Antibody Fv variants against a carrier domain-containing protein

The target was a carrier domain-containing protein, and this sequence may represent just one domain of it: MPFQPEEVRETVLGIIQQLAPEPERFDSAKDLNLVNDLGFHSLALLELAFAIEDDFDLPPIDEETGRGIQTTEQVLEYVLGQLAEQDELVSP

The binding site was a mostly helical surface with adjoining loops, where exposed hydrophobic side chains lay among acidic ones. The binder was an antibody Fv that started from this sequence: VH: QVQLVQSGAEVKKPGASVKVSCKASGYTFLEIVMHWVRQAPGQGLEWMGRILPYSDYTKYAPRLQDRVTMTRDTSTSTVYMELSSLRSEDTAVYYCARQIWGPHIPMDYWGQGTTVTVSS VL: DVVMTQSPLSLPVTLGQPASISCKSSQSLLRSDGKTFLNWFQQRPGQSPRRLIYEVSNRASGVPDRFSGSGSGTDFTLKISRVEAEDVGVYYCMQSTKKPLTFGQGTRLEIK

The two are predicted to dock like this:
């Protein structure tokens, strides 16, 4: 069955919170910077990318697109866009 | 050279737990994914789950998720797999196997295997 | 779970002759990006498994060119053009497109 957008949001934000080096600053109601607010650095970002791709069965993110993803909401937008492109997302 | 060296054989009674270690060398421990796969005597291979060593984020096979825990110790480059509430059908050889990030090329190197025997 | 079904389960082969192993998945392994993560492993007697083929048809480093993989969708094949004594063992297909990762039940190749 395709993913529900709210379930995608909950899953993406949960992954970010679990992987964040500084998870105590996490707030699901805010658009947080992965590096500056949550402490993601090179290895943590690589593991975040893998976890997202693996959990949603997505192709590896290309480097240029990955460089443009800096915030929690941008991660969500990327995942929703990829799932929609694959017809794996229930339309709102 | 890549090496995955696992802990020695274990004999356990039903209801006990076992913790198998897999020590990695010859590559950057934190830049890989570690899988665990088991093989019952005379049987095929069953994927148990994987761990991301930097964050310790895990994904387990649904059949085992209530009983398996994977952890790591970054200071010793070691991954652990613990299986609880052991049953006779858990008798198997347990393997660790790595996956390189980037291309989807799972399990390019395997540990030597750890025999776990569960008997009453 | 994606079920992987191999045939035959037992494969006696004369040295120097070809061998072919079928692997079928219960659902398509084709992704929207056109990739298919179907892998083959060899387990020699008393040894850990060894990766032979990844992504349907790519030979792993050190794997002889007598091994080849092919297929798409739900139907995949491993071929050995000329079986050698060192090829004795059990061959497993494995899909890594969907979770959980699942293996075929194995094909035992023996020299007759």

All structures and effects on binding described here came from a computer model's assessment of the interface, and none was measured. Residues are numbered sequentially along each chain, without an antibody numbering scheme. Binder residues are marked heavy or light, and the rest belong to the target.

In the starting design, heavy CDR-H2 lay along the target helix bearing Leu43, Glu47 and Phe50, while the light chain reached the loop around Asp57 and Pro59. Each step was made on the current lead, the best design up to that point, and compared with it.

The first step paired two swaps, heavy arginine 50 to isoleucine in CDR-H2 and heavy tryptophan 101 to histidine in CDR-H3. The arginine had rested on Phe50 and formed salt bridges with Asp54 and Asp55, and the tryptophan had covered Leu46 and Glu47. Computed binding went down sharply. Histidine kept both neighbours and hydrogen-bonded to the Leu46 backbone, but isoleucine retained only Phe50. Losing the salt bridges was a plausible cause, though the effects of the two swaps could not be separated.

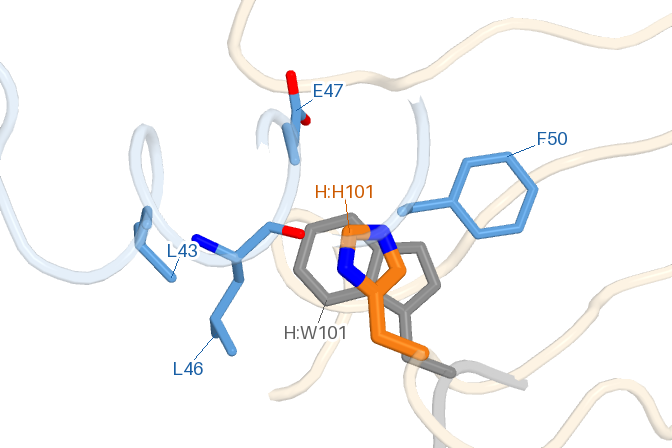
Heavy tryptophan 101 to histidine, with the old side chain in gray, the new one in orange, and target Leu43, Leu46, Glu47 and Phe50 in blue. Dashes in these pictures mark polar contacts in a single prediction; a bond that most other predictions lack is treated as absent in the text.

Heavy serine 55 to leucine changed a CDR-H2 residue that touched Leu19 and hydrogen-bonded to Glu47 through both its side chain and its backbone. The swap was predicted to be harmful. Leucine lay against Leu19, Ala44 and Glu47 and kept the backbone bond, but it had no hydroxyl to offer the carboxylate. The added nonpolar contact apparently did not make up for that.

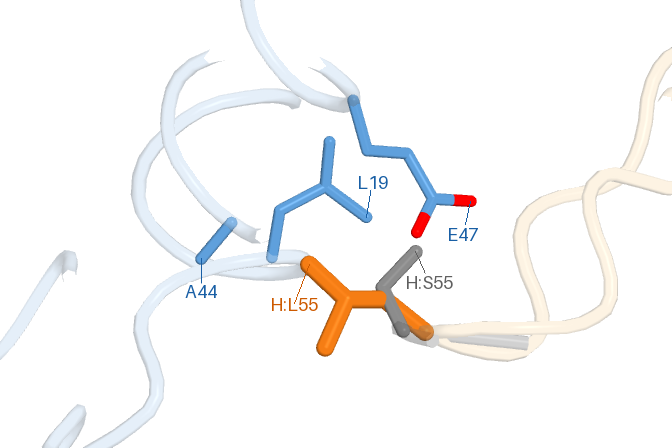
Heavy serine 55 to leucine, beside target Leu19, Ala44 and Glu47.

Next came heavy tryptophan 101 to leucine, replacing the large CDR-H3 ring that sat over Leu46 and Glu47. Computed binding went up, and this variant became the current lead. Leucine held both contacts and also reached Phe50. A smaller, more flexible hydrophobic side chain probably fitted better between Leu46 and Phe50, which lay one helical turn apart.

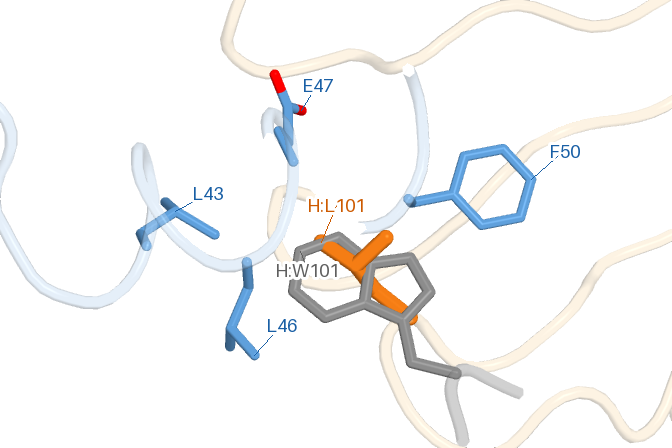
Heavy tryptophan 101 to leucine, with target Leu43, Leu46, Glu47 and Phe50.

In CDR-L3, light threonine 97 to arginine was combined with light lysine 98 to asparagine. Both original residues only grazed Asp57. The pair was predicted to be harmless but brought no gain, and it was not kept. The replacements were just as marginal to the interface, which likely explained the lack of effect.

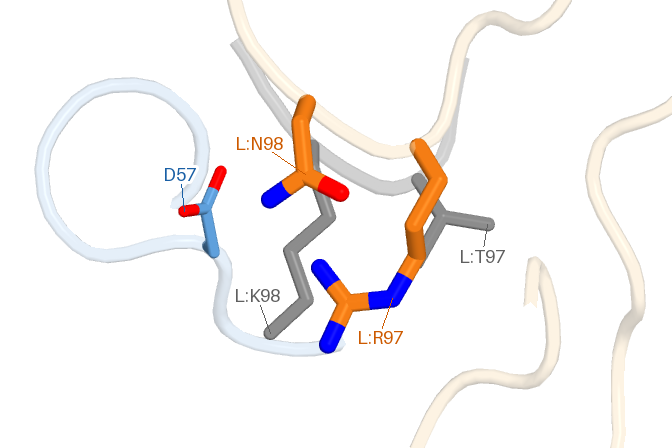
Light threonine 97 to arginine and light lysine 98 to asparagine, near target Asp57.

Heavy leucine 52 to isoleucine altered the shape of a CDR-H2 side chain nestled against Glu47 and Phe50. It was predicted to be very harmful. Isoleucine touched the same two residues, but the backbone hydrogen bond from heavy Tyr54 to Glu47 disappeared, as did a salt bridge between heavy Lys59 and Asp55. Meanwhile the loop picked up contacts with Ile15 and Gln18. Branching closer to the backbone may have nudged the loop out of position.

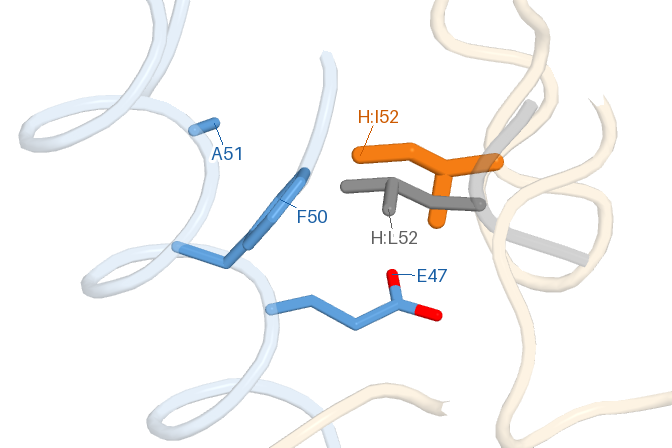
Heavy leucine 52 to isoleucine, against target Glu47, Phe50 and Ala51.

The same contact with Glu47 and Phe50 was then changed by swapping heavy leucine 52 to arginine. Computed binding went far down. Arginine formed salt bridges with Glu47 and Asp54, yet heavy Val33 and heavy Arg50 came away from Phe50, and heavy Tyr54 again lost its backbone bond to Glu47. Both replacements suggested that leucine's shape seated the surrounding residues, a role that complementary charge could not fill.

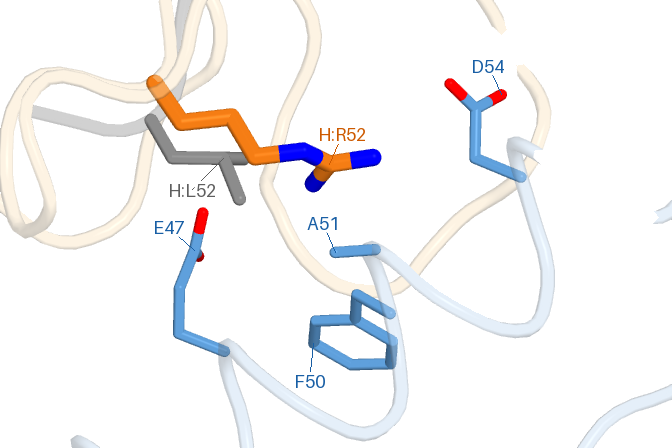
Heavy leucine 52 to arginine, among target Glu47, Phe50, Ala51 and Asp54.

Heavy arginine 50 to leucine was a single swap at the position that touched Phe50 and paired with Asp54 and Asp55. This step lowered computed binding. Leucine stayed on Phe50 but could form neither salt bridge, and light Lys99 lost its hydrogen bond to the Asp54 backbone. Hydrophobic contact alone seemed insufficient opposite two adjacent carboxylates.

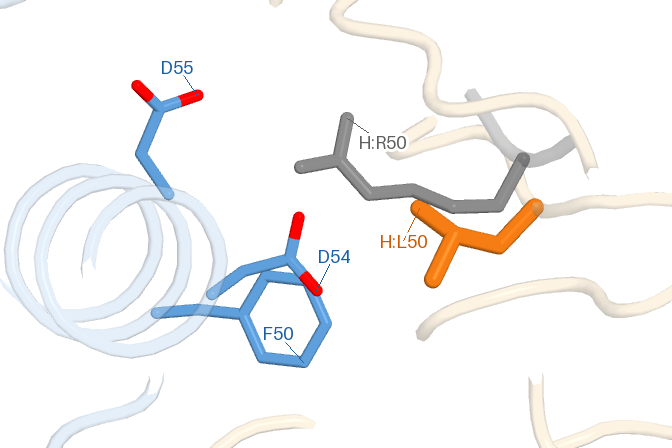
Heavy arginine 50 to leucine, facing target Phe50, Asp54 and Asp55.

In CDR-H1, heavy leucine 30 to tyrosine replaced a side chain that leaned on Leu43. The change was predicted to be harmful. Tyrosine hardly reached Leu43, and among several shifts elsewhere, heavy Lys59 lost its salt bridge to Asp55. The rigid ring probably could not reproduce the close fit of two leucines.

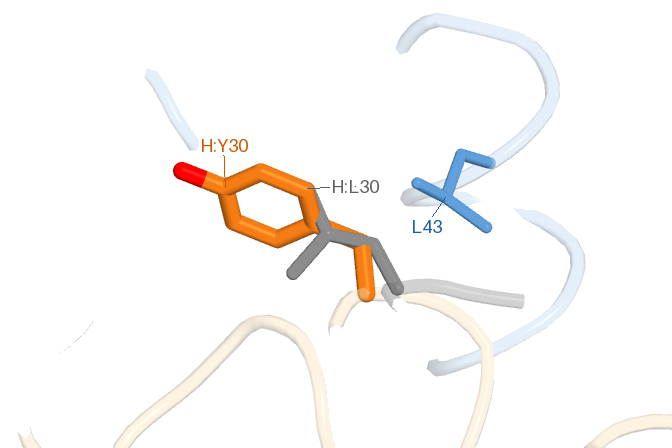
Heavy leucine 30 to tyrosine, next to target Leu43.

Heavy tyrosine 57 to tryptophan enlarged a CDR-H2 residue that contacted Gln18, Leu19, Ala51 and Asp55 and hydrogen-bonded to the last of these. Computed binding went down. Tryptophan gained contact with Ile15 and a hydrogen bond to Gln18 but let go of Asp55, which also lost its salt bridge with heavy Arg50. The tyrosine hydroxyl likely helped organize the polar contacts around that aspartate.

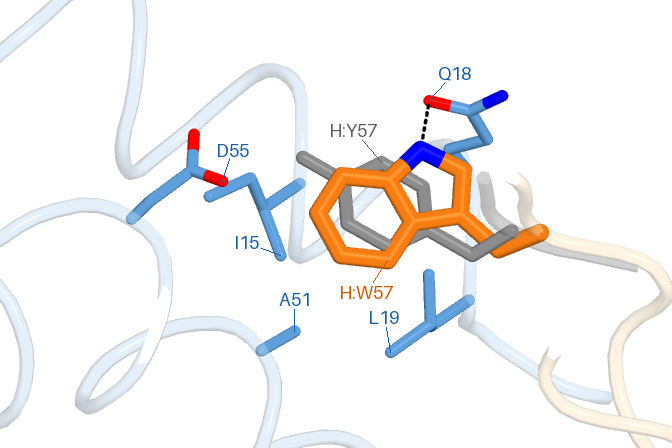
Heavy tyrosine 57 to tryptophan, with target Ile15, Gln18, Leu19, Ala51 and Asp55.

With heavy serine 55 to phenylalanine, the series returned to the small residue that touched Leu19 and bonded twice to Glu47. A large drop in computed binding followed. The ring met Leu19, Ala44 and Glu47, but both hydrogen bonds vanished, along with the backbone bond from heavy Tyr54 to Glu47. Leucine here had cost only the hydroxyl's bond, so the greater bulk appeared to pry the loop backbone away as well.

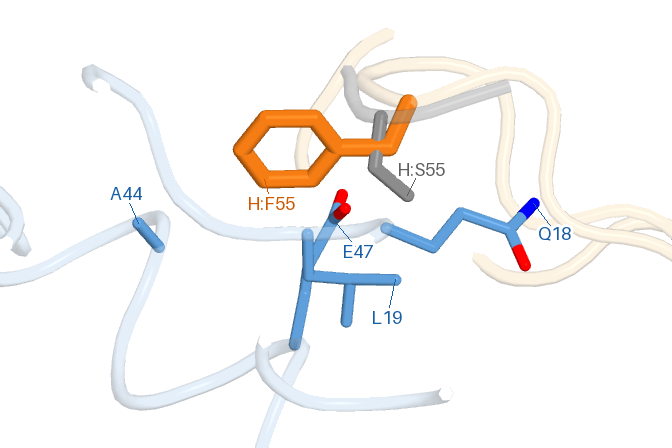
Heavy serine 55 to phenylalanine, beside target Gln18, Leu19, Ala44 and Glu47.

The following step combined heavy glutamate 31 to arginine with heavy tyrosine 57 to arginine. The glutamate, in CDR-H1, had only brushed Leu43, whereas the tyrosine had spanned Gln18, Leu19, Ala51 and Asp55. Together the swaps were predicted to be strongly harmful. Heavy Arg31 remained peripheral. Heavy Arg57 touched Ile15, bonded to Gln18 and paired with Asp55, but it left Leu19 and Ala51, and heavy Arg50 lost its own bridge to Asp55. Lost aromatic packing may have contributed, although neither swap was tested alone.

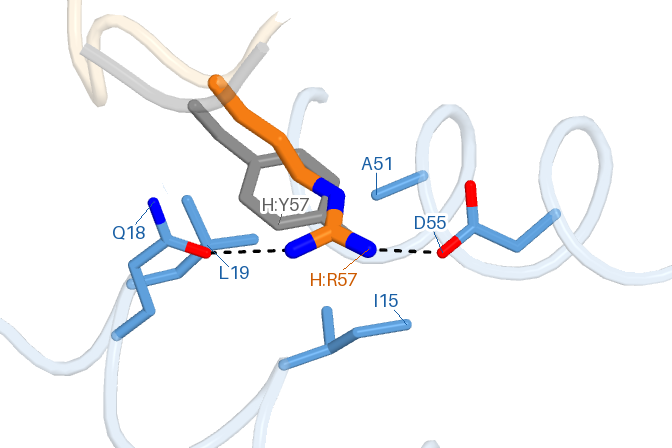
Heavy tyrosine 57 to arginine, with target Ile15, Gln18, Leu19, Ala51 and Asp55.

Light threonine 97 to leucine put a hydrophobic side chain at a CDR-L3 position in faint contact with Asp57. Computed binding stayed about level, and the current lead was retained. Leucine engaged Asp57 no more closely, and although two contacts elsewhere loosened, the position seemed tolerant of quite different chemistry.

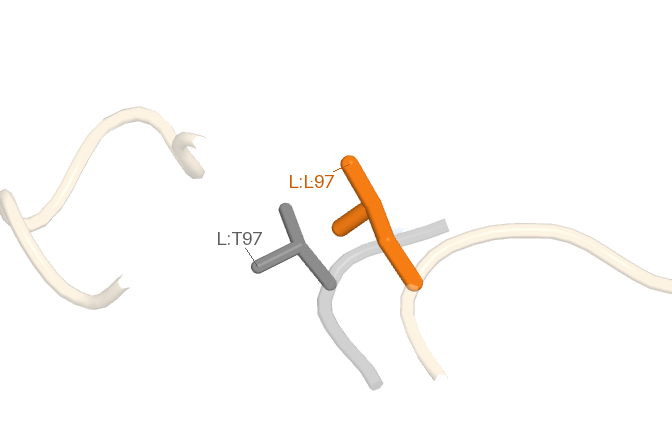
Light threonine 97 to leucine, with no target residue close enough to be drawn.

Heavy aspartate 56 to tyrosine changed a CDR-H2 residue that scarcely met Gln18. This was predicted to be harmful. Tyrosine found no stable partner on the target, while heavy Pro53 moved onto Glu47 and heavy Arg50 left Phe50. Direct contacts did not explain the loss, though an indirect effect on the loop was possible.

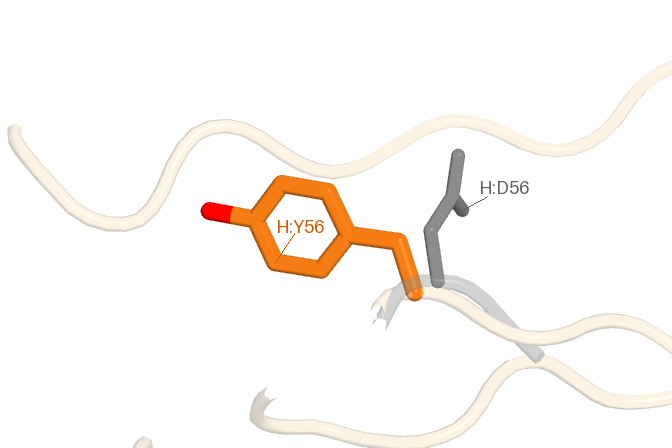
Heavy aspartate 56 to tyrosine, with no target residue near enough to show.

Heavy tyrosine 54 to leucine was made together with light phenylalanine 37 to tyrosine. In CDR-H2, the original tyrosine had hydrogen-bonded to His41 and lain against His41, Leu43, Ala44 and Glu47. In CDR-L1, the phenylalanine had just skimmed Pro60. The pair was predicted to be helpful, and both swaps entered the current lead. Heavy Leu54 gave up His41 but kept the other three contacts and the backbone bond to Glu47, while light Tyr37 only grazed Pro59 and Pro60. The His41 contact thus looked dispensable, but the contacts did not reveal which swap produced the gain.

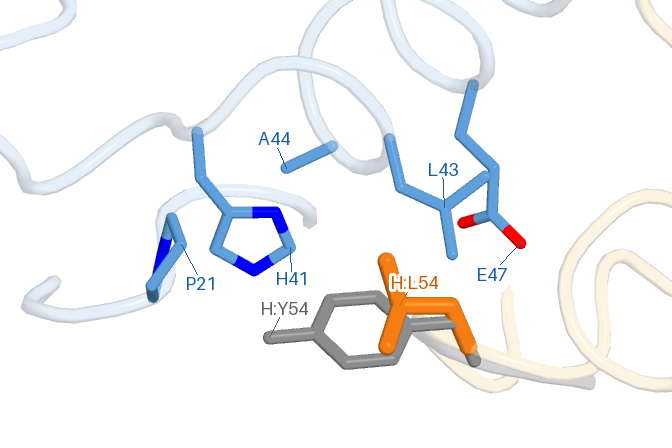
Heavy tyrosine 54 to leucine, with target Pro21, His41, Leu43, Ala44 and Glu47.

Heavy aspartate 56 to glycine removed the side chain at the fringe of Gln18. The swap was predicted to be harmless, with no real benefit, and was not carried forward. Glycine made no lasting target contact. The acidic group therefore seemed unnecessary, and the earlier tyrosine result more likely reflected bulk or backbone preference.

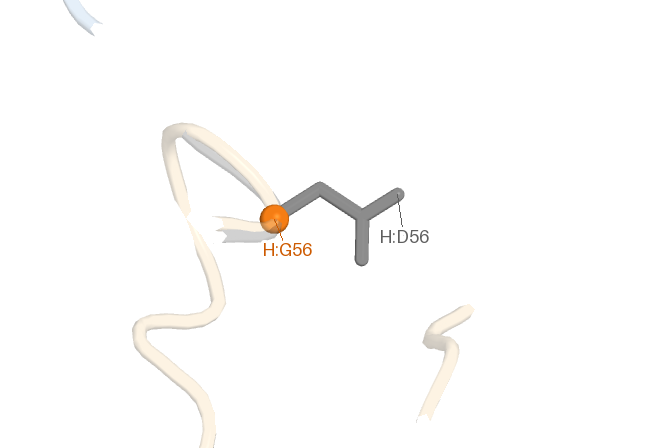
Heavy aspartate 56 to glycine, with no target residue within drawing range.

Heavy isoleucine 32 to tyrosine involved a CDR-H1 residue with no consistent contact with the target. Computed binding went up, making this variant the current lead. Tyrosine also stayed off the target, but in CDR-H3, heavy Gln99 settled on Phe50 and heavy His104 met Glu53 and hydrogen-bonded to it. Heavy Glu31 lost touch with Leu43, and light Lys99 lost its salt bridge to Asp57. The ring may have acted indirectly by supporting the neighbouring CDR-H3 loop.

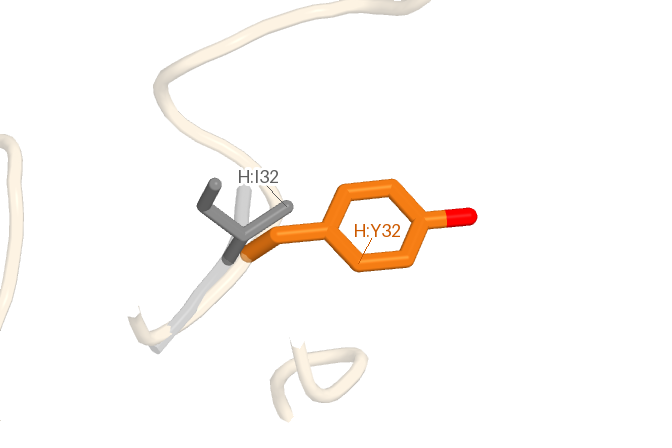
Heavy isoleucine 32 to tyrosine, with no target residue close enough to appear.

Light lysine 98 to aspartate reversed the charge of a CDR-L3 residue that by now lay against Asp57 and formed a salt bridge with Glu88. There was little change in computed binding, and the lysine stayed. Aspartate lost the bridge and placed a negative charge near Asp57. Solvent exposure at this edge of the site may have softened both effects.

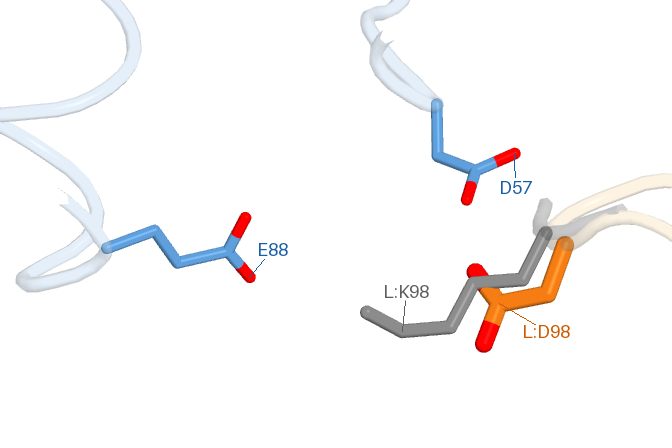
Light lysine 98 to aspartate, near target Asp57 and Glu88.

Light arginine 31 to histidine in CDR-L1 was paired with light serine 96 to threonine in CDR-L3. The arginine had rested on Pro59, and the serine had no regular target partner. The combination was predicted to be harmless, but it did not displace the current lead. Histidine contacted Leu58 and Pro59 and hydrogen-bonded to the Asp57 backbone, threonine remained unengaged, and light Lys98 lost its bridge to Glu88. These changes may have been minor or may have offset one another.

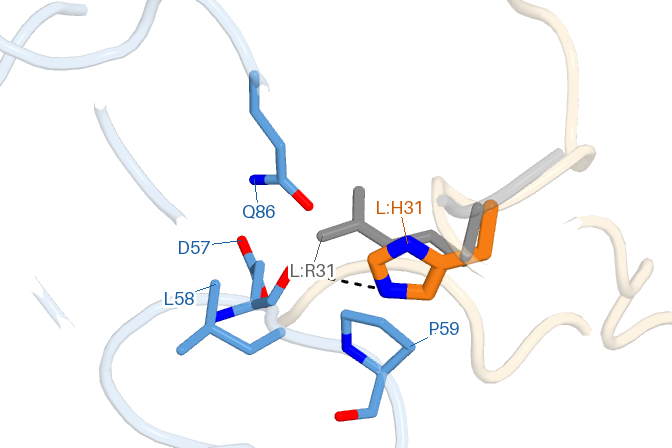
Light arginine 31 to histidine, with target Asp57, Leu58, Pro59 and Gln86.

The best design overall carried heavy isoleucine 32 to tyrosine, heavy tyrosine 54 to leucine, heavy tryptophan 101 to leucine and light phenylalanine 37 to tyrosine. Its computed binding was far above that of the start, and its interface was modelled with confidence. Its sequence was: VH: QVQLVQSGAEVKKPGASVKVSCKASGYTFLEYVMHWVRQAPGQGLEWMGRILPLSDYTKYAPRLQDRVTMTRDTSTSTVYMELSSLRSEDTAVYYCARQILGPHIPMDYWGQGTTVTVSS VL: DVVMTQSPLSLPVTLGQPASISCKSSQSLLRSDGKTYLNWFQQRPGQSPRRLIYEVSNRASGVPDRFSGSGSGTDFTLKISRVEAEDVGVYYCMQSTKKPLTFGQGTRLEIK

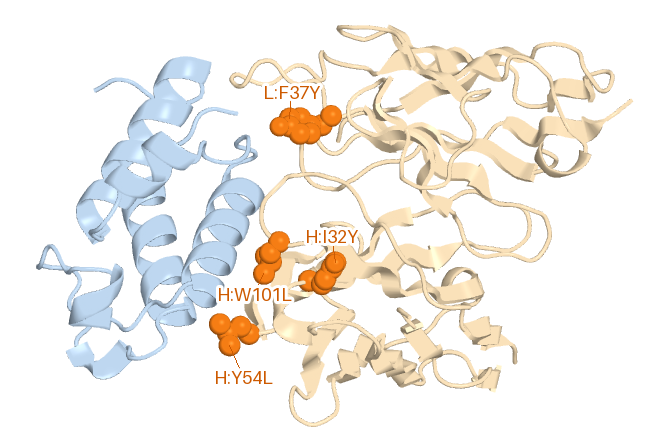
The whole final complex, with the target in pale blue, the binder in pale orange and the side chains that differ from the start as orange spheres.

Against this target, the predictions favored compact hydrophobic side chains along the helical strip of Leu43, Leu46 and Phe50. Leucine was preferred at heavy 30, 52 and 101, and it also suited heavy 54, where it was tested only in a pair. The surrounding acids were best served by precisely placed partners: a small hydroxyl at heavy 55 and the CDR-H2 backbone for Glu47, arginine at heavy 50 for Asp54 and Asp55, and tyrosine at heavy 57 to bond with Asp55 while covering Leu19 and Ala51. Tyrosine at heavy 32 was favored too, possibly because it helped CDR-H3 reach Phe50 and Glu53.

The predictions argued against bulky residues at heavy 55 and 56, tyrosine at heavy 30, a changed shape at heavy 52 and loss of the charge at heavy 50. Although the site was acidic, variants that traded established packing for new arginine salt bridges had much lower computed binding. The light-chain positions tested were largely tolerant, so the contacts most worth preserving were those of the heavy chain around Glu47, Phe50, Asp54 and Asp55.